The target is an OmpA family protein from Porphyromonas gingivalis JCVI SC001.

Target sequence: HHHHSSGVDLGTENLYFQSLQNIFYDFDKATLRPESMKSLDELIRILTDNPDIRIELGSHADRKGPDAYNLGLSDRRAKSVVDYLTSRGIAADRLTWKGYGKSVPKTVTAKIAERHDFLKEGDVLTEEFVAPLTEEQQSVCDQLNRRTEFRVIE

Starting minibinder sequence: DKEERALELAEAKVEEFLKENPDYEDADIELQSSKKGFYIVMASLFDKKDNILNLIFLFNSAFL

Folding the sequences together gives this model.
């Protein structure tokens, strides 16, 4: 099996979309990498084939939030994605970036609870929950909170 | 049901990915969205150092 769209089963060709975590760039840059362009091209195909959908990329911060000095870089990176899509004919509002900050902390799933014995399914990783934990446990929670999620929106 | 089918397909793709990428140990798979006949599933893959790689799958209910 090939590892992306060329390797998927026939019935799932327009259903496969790899992580956007790697969409962007080399360190400290906003220039799109070639592998990110492949992921965006697949997203473009999905958006083209399904004209009624809009997709939101939700960015979630850990309990400290994004580093302030990286805010400008984050804006330029978001712009690079939007510019790539619009240059290929996708309306700018078909894919939006939304920052949630700390407002939607991660809720622990059964699998996460199995992996980390200090967590229980249903725990909500708020700043208050994480603050008294050990440094190692805080690092786990910070990584779980630092996530990008995809949603189909109206 | 179609949510269960989407999760099963994502699990199969994740199993395939894990075979090809042995630095990752397991995955947490969650349905993130089910609207307008589309299902978005996120797989969070964990390596031995608890670094996370996310894979996103979008399924059209017409093909489930």
């Amino acid at each position: 099996h090939h590892h992306h769209s060329s390797g998927v089963d026939l019935g799932t060709e327009n259903l496969y979309f790899q992580s956007l975590q790697n969409i962007f760039y080399d360190f400290d840059k906003a220039t799109l990498r070639p592998e990110s362009m492949k992921s965006l091209d697949e997203l473009i195909r999905i958006l083209t084939d399904n004209p009624d959908i809009r997709i939101e990329l939700g960015s979630h911060a850990d309990r400290k939030g994004p580093d302030a000095y990286n805010l400008g870089l984050s804006d330029r990176r978001a712009k690079s994605v939007v510019d790539y899509l619009t240059s290929r004919g996708i309306a700018a509002d078909r894919l939006t970036w939304k920052g949630y900050g700390k407002s939607v902390p991660k809720t622990v799933t059964a699998k996460i609870a199995e992996r980390h014995d200090f967590l229980k399914e249903g725990d909500v990783l708020t700043e208050e929950f994480v603050a008294p934990l050990t440094e190692e446990q805080q690092s786990v929670c910070d990584q779980l909170n630092r996530r990008t999620e995809f949603r189909v929106i109206e | 049901d179609k949510e269960e089918r989407a999760l099963e397909l994502a699990e199969a793709k994740v199993e395939e990915f894990l075979k090809e990428n042995p630095d990752y140990e397991d995955a947490d798979i969650e349905l993130q969205s089910s609207k307008k006949g589309f299902y978005i599933v996120m797989a969070s893959l964990f390596d031995k150092k608890d670094n996370i790689l996310n894979l996103i799958f979008l399924f059209n209910s017409a093909f489930l």

All structures and binding outcomes here are computational predictions, and none has been measured.

The first variant carries the binder mutations Q32L and K35A in strand 1 and N54F and L58F in strand 3. It is favored by the calculation and becomes the baseline. Positions 54 and 58 lose backbone hydrogen bonds to target S19 and L15, but F54 now rests against target R147, and F58 reaches target F17, I46, I55 and F150. L32 stays against target E149 while losing a hydrogen bond to the target F150 backbone, and A35 keeps the contact with target V152. Greater nonpolar burial may explain the gain, although no mutation is isolated.

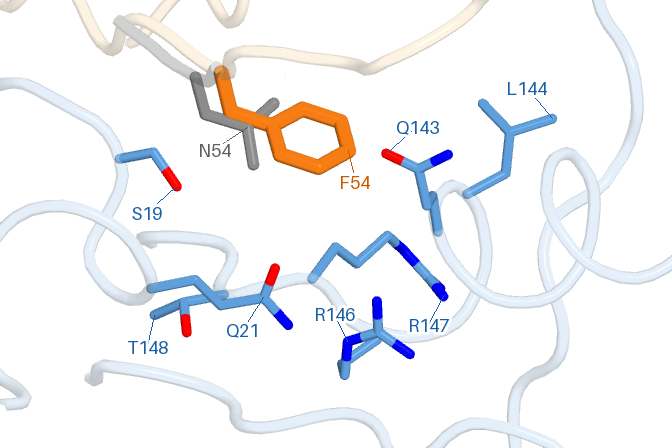
N54F near target S19 and R147, with the old side chain gray, the new one orange and target residues blue. Here and below, any dashes link polar atoms that lie close in one sampled model; some don't hold up in repeat predictions, and the text doesn't count them.

D26G and D28V in strand 1, with N51T in strand 3, are strongly disfavored by the calculation. The variant cannot be placed reliably on the target. In the baseline, D26 forms a salt bridge with target K111, D28 hydrogen-bonds to target T109, and N51 only grazes target Q143. Removing the carboxylates beside a lysine is a plausible cause.

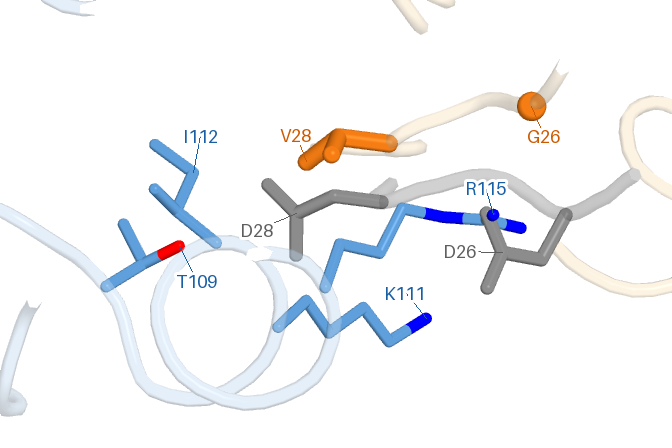
D28V and D26G beside target T109, K111, I112 and R115.

F46D, in strand 2, is predicted to be deleterious. The original ring lies against target R115. The aspartate adds a salt bridge to that arginine and a hydrogen bond to target H116, while binder D50 loses contact with the histidine. The new polar interactions apparently do not make up for the aromatic surface.

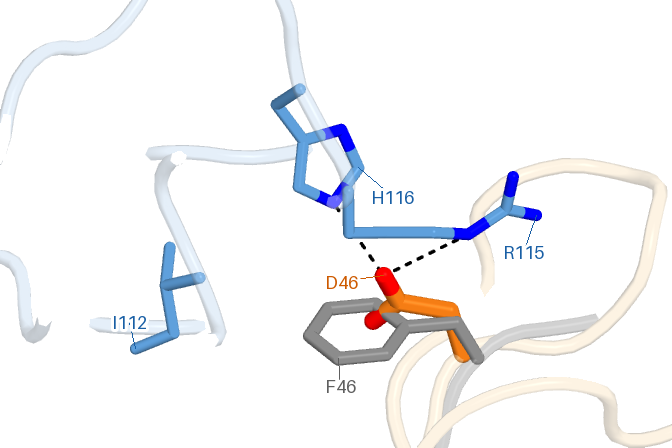
F46D with target I112, R115 and H116.

With F38L in strand 2 and D50E and N51V in strand 3, predicted binding is much weaker. F38 fits against target I46, N50, I53 and V152, which the smaller leucine hardly reaches. E50 touches target Q143 but lacks the aspartate's salt bridge to target R115, while V51 gains a backbone hydrogen bond to Q143. The binder also shifts, separating its I52 from target L144 and its F58 from target F150, so the penalty may be spread across the interface.

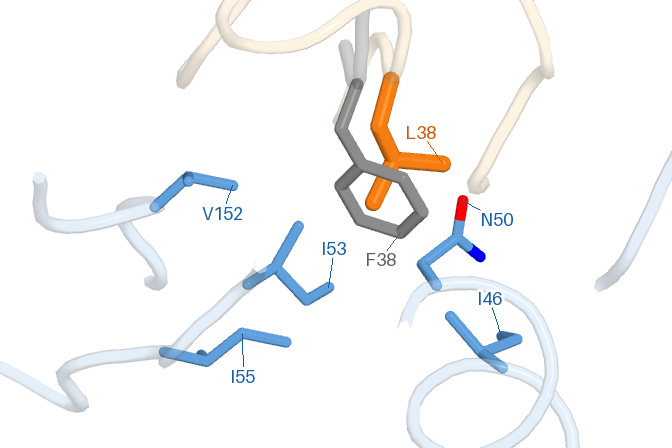
F38L among target I46, N50, I53 and V152.

F59I and N60Q in strand 3, together with the loop mutation F63V, are predicted to be neutral. I59 sits more closely against target L15, and Q60 retains the hydrogen bond to target N50 while reaching target Y16. V63 loses the phenylalanine's contact with target D9. These changes may offset one another, and none is retained.

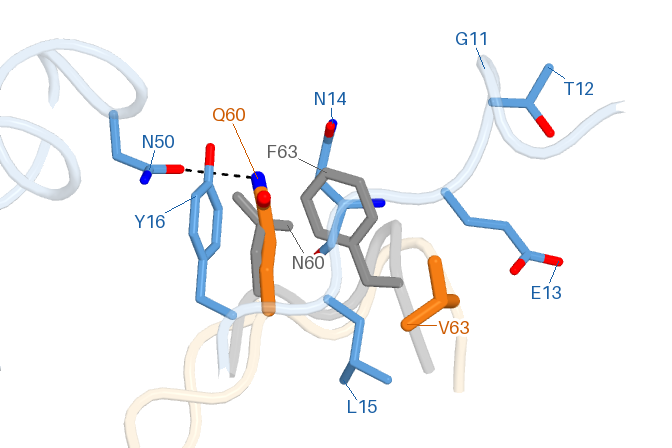
F63V and N60Q near target N14, L15, Y16 and N50.

The combination of K36R in a loop, I40R and F46M in strand 2, and F58W in strand 3 is computed to be highly unfavorable, and no dependable complex emerges. Baseline I40 lies on target F150, R151 and V152, so arginine would bring positive charge to a largely nonpolar site beside another arginine. Tryptophan could also crowd the F58 site. The contacts of K36 near target E154 and of F46 with target R115 are at risk too, leaving the cause unresolved.

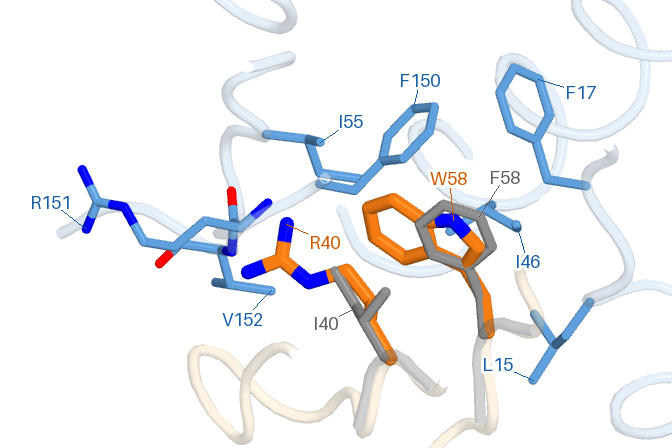
F58W and I40R laid onto the baseline pose, with target F17, I46, F150 and R151.

I56V, in strand 3, leaves predicted binding essentially unchanged and is not adopted. Valine preserves the contact with target F150 and adds packing and a backbone hydrogen bond with target L20. The extra carbon of isoleucine appears dispensable.

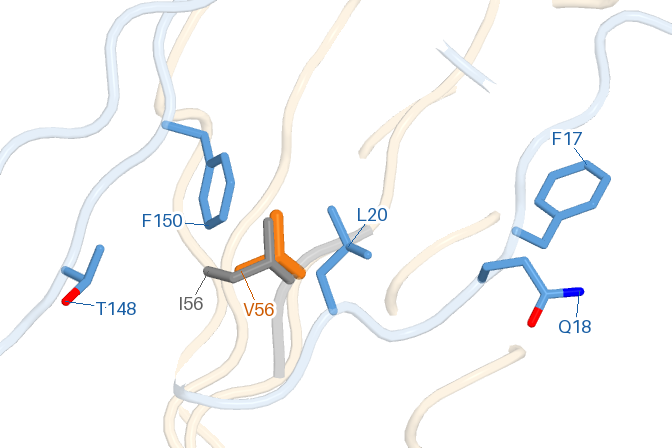
I56V beside target L20 and F150.

A variant with E25L, E30Y and A35L in strand 1 and F54Y in strand 3 is strongly disfavored by the calculation. Its binding geometry is uncertain. The baseline glutamates E25 and E30 pair with target R115 and K106, respectively, and neither replacement can form a salt bridge. That loss is a likely contributor, though the larger side chains at 35 and 54, near target V152 and R147, may also matter.

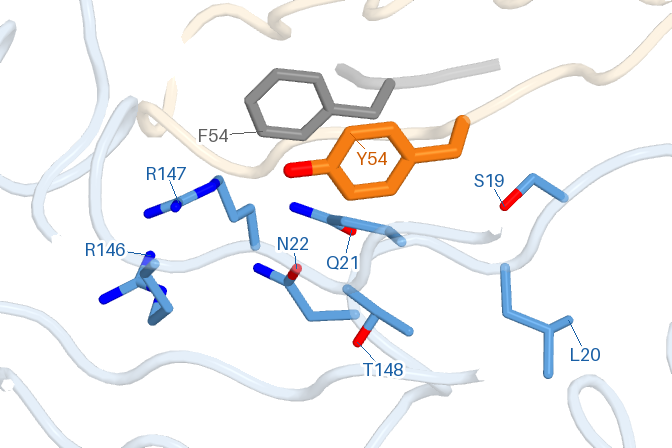
F54Y near target S19, Q21 and R147.

Predicted binding is far weaker with K13V in helix 1, I40K and M42R in strand 2, and K48S in a loop. No convincing bound arrangement is found. In the baseline, K13 contacts target Y16, while M42 and K48 make only glancing contacts. K40 would put a charge against target F150, R151 and V152, and R42 would sit near target K106, suggesting both a cost of burying charge and electrostatic repulsion.

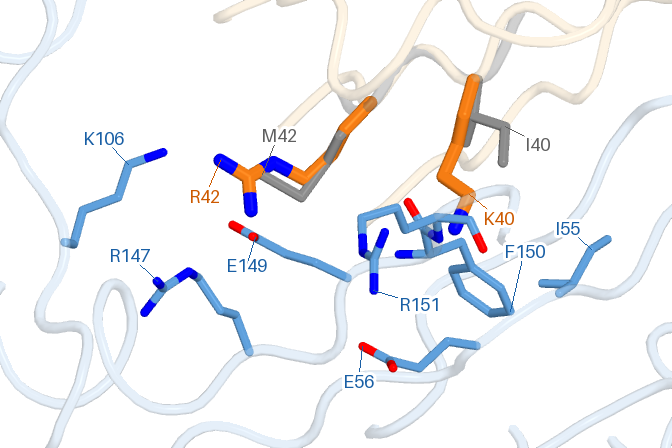
I40K and M42R laid onto the baseline pose, with target K106, E149, F150 and R151.

I56Q, in strand 3, is predicted to be beneficial and joins the baseline. Where isoleucine simply rests on target F150, glutamine hydrogen-bonds to the backbone of target T148 and F150 and lies against target L20 and E149. Binder F57 also gains contact with target F17. Since valine is neutral here, the advantage probably comes from an amide that can satisfy backbone groups, which neither aliphatic side chain can do.

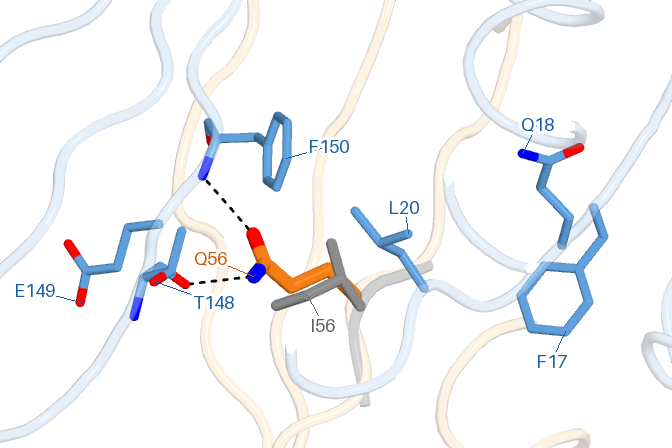
I56Q with target L20, T148, E149 and F150.

E30Q in strand 1, F38D and I40V in strand 2, and F63M in a loop are together computed to be very unfavorable. The variant has no trustworthy docked position. Q30 cannot keep the salt bridge to target K106, and D38 would replace a ring with a charge beside target I46, I53 and V152. V40 offers less surface to target F150, and M63 replaces the ring that touches target N14. Several losses may therefore combine.

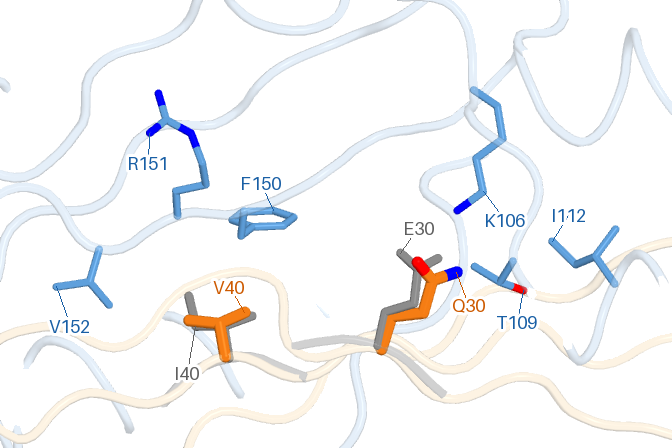
E30Q and I40V laid onto the baseline pose, with target K106, F150, R151 and V152.

The strand 3 mutation D50N is neither favored nor disfavored by the calculation, and the baseline keeps aspartate. A hydrogen bond replaces the salt bridge to target R115, the contacts with target H116 and Q143 persist, and one with target V140 appears. Size and hydrogen bonding seem to matter more here than charge.

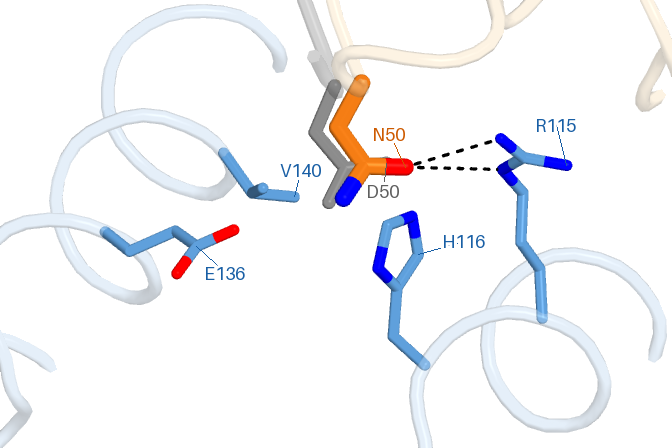
D50N next to target R115, H116 and V140.

F38I, in strand 2, is predicted to be neutral and is not kept. Isoleucine holds on to target I53 and V152 but no longer reaches target I46 and N50. New contacts elsewhere, including binder K36 with target V152 and binder F58 with target F17, may compensate.

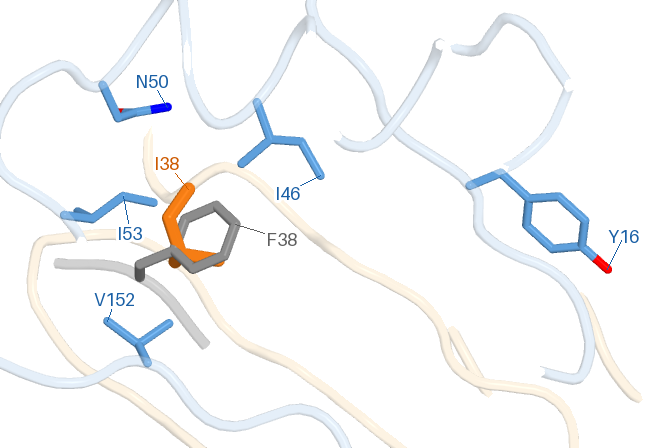
F38I facing target I46, N50, I53 and V152.

With the loop mutation F63W, predicted binding is about the same, so the baseline stands. Tryptophan keeps the contact with target N14, adds a hydrogen bond to it and extends to target L15. The extra contacts bring no evident benefit, suggesting that this position contributes little.

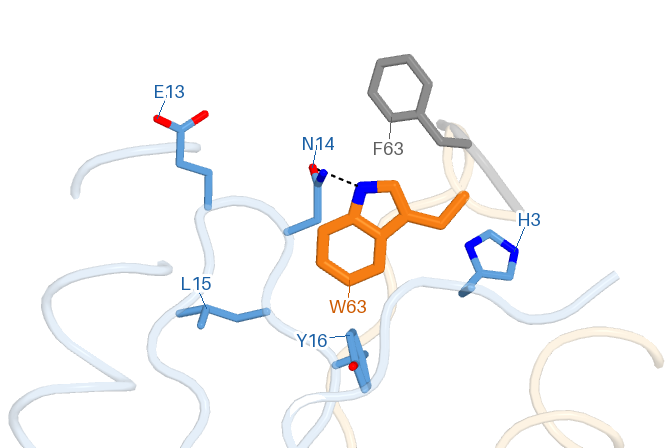
F63W alongside target N14 and L15.

A10Y in helix 1, L55Y and N60Y in strand 3, and F63L in a loop are predicted to be strongly deleterious. Y60 loses the hydrogen bond to target N50, and L63 loses contact with target N14. Y55 lies against target S19 as leucine does, and position 10 still has no persistent target contact. The lost hydrogen bond may contribute, but the contacts do not fully explain so large a penalty.

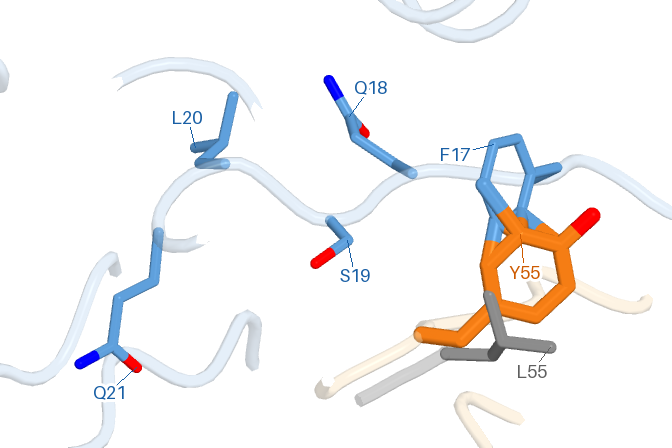
L55Y near target F17, Q18 and S19.

Combining K13L in helix 1 with E25D, F38I and D50N in strands 1, 2 and 3 is computed to make little difference, and the baseline is unchanged. D25 preserves the salt bridge to target R115, and binder N50 again hydrogen-bonds to that arginine. I38 retains only target V152 as a partner, while L13 gives up a marginal contact with target V8. These sites appear to tolerate such replacements.

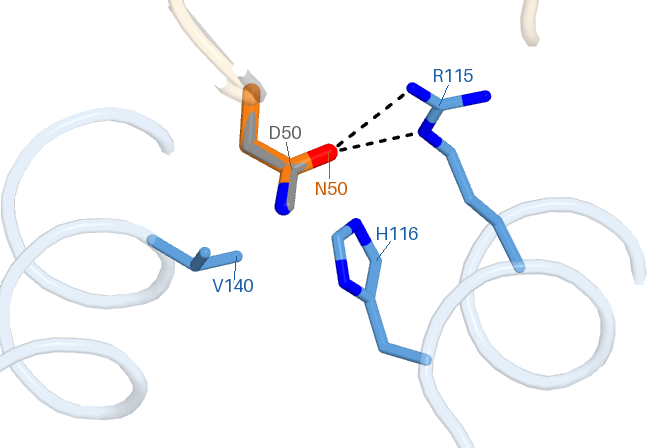
D50N with target R115, H116 and V140.

L18M in helix 1, S44T in strand 2 and I52V in strand 3 give stronger predicted binding, and all are carried forward. The direct changes are small: position 18 remains without a stable target contact, T44 just reaches target L144, and V52 keeps the isoleucine's interactions with target Q143 and L144. Elsewhere, binder F46 gains packing with target I112 and H116, and binder D26 with target R115, while binder L55, F57 and F63 lose contacts. A better fit around F46 may be responsible, but no single mutation can be credited.

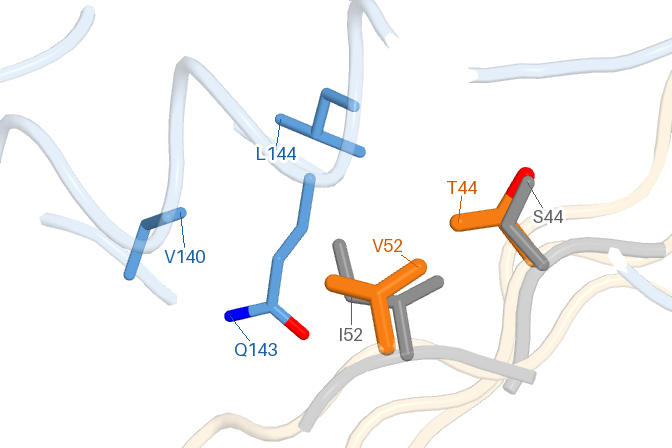
I52V and S44T beside target V140, Q143 and L144.

F46Y, in strand 2, is disfavored by the calculation. Phenylalanine nestles among target I112, R115, H116 and L144. Tyrosine gains a hydrogen bond to the histidine but loses the isoleucine and leucine contacts, and binder D28 and D50 also lose packing. As with F46D, the site seems to prefer a nonpolar ring to an added polar interaction.

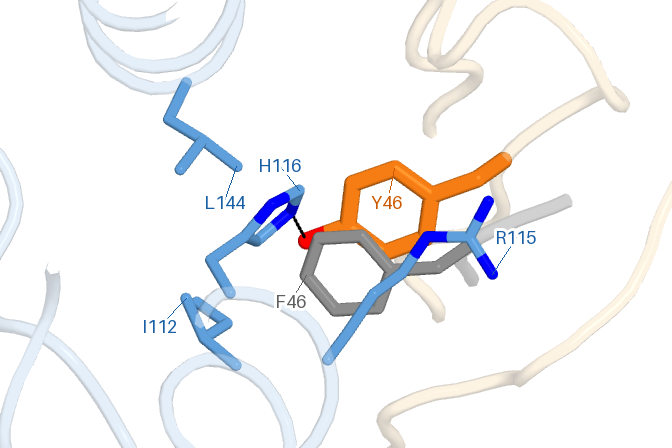
F46Y among target I112, R115, H116 and L144.

L9W in helix 1, D28K in strand 1 and F54T in strand 3 are computed to be highly unfavorable. K28 loses the hydrogen bond to target T109 and the packing with target I112, leaving a positive side chain beside target K111. T54 gives up the ring's contacts with target L144 and R147, and binder V52 also parts from L144. These losses presumably outweigh the new contact between W9 and target N14.

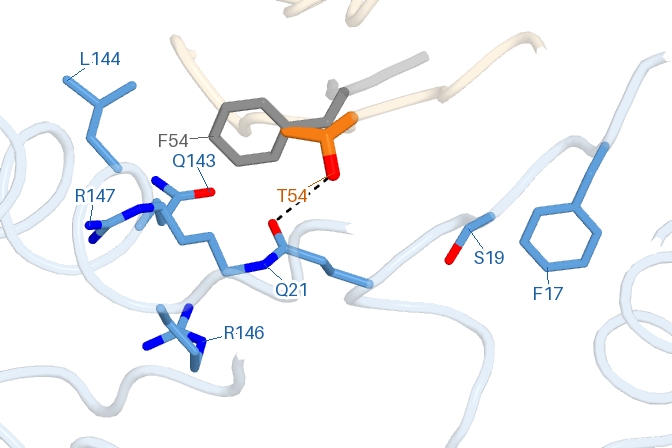
F54T near target S19, Q21, L144 and R147.

The best design overall carries L18M, Q32L, K35A, S44T, I52V, N54F, I56Q and L58F. Its predicted binding is much stronger than that of the starting design, and its interface is modelled with confidence.

Final sequence: DKEERALELAEAKVEEFMKENPDYEDADIELLSSAKGFYIVMATLFDKKDNVLFLQFFFNSAFL

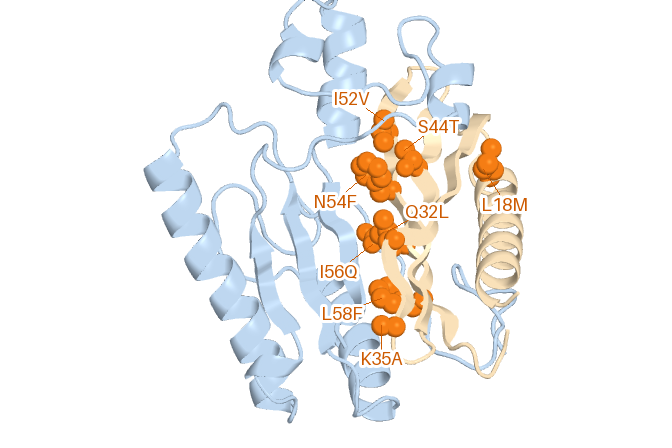
The whole final complex, with the target pale blue, the binder pale orange and side chains that differ from the start as orange spheres.

For this target, the predictions favor a binder whose strands present nonpolar side chains: I40 against target F150 and V152, F58 against target F17, I46 and F150, V52 and F54 around target L144, and F46 between target I112, R115, H116 and L144. Single mutations give the clearest support to phenylalanine at 46, over aspartate or tyrosine, and to glutamine at 56, where it hydrogen-bonds to the backbone of target T148 and F150.

The calculations also favor keeping acidic residues at binder positions 25, 26, 28 and 30, facing the target stretch from K106 to R115. Position 50 accepts aspartate or asparagine, position 60 an amide directed at target N50, and position 38 phenylalanine or isoleucine, while position 63 appears permissive. Changes to avoid are removing the acidic groups of strand 1, placing charge at 38 or 40, and shrinking F54, although the evidence for each comes only from variants with several mutations.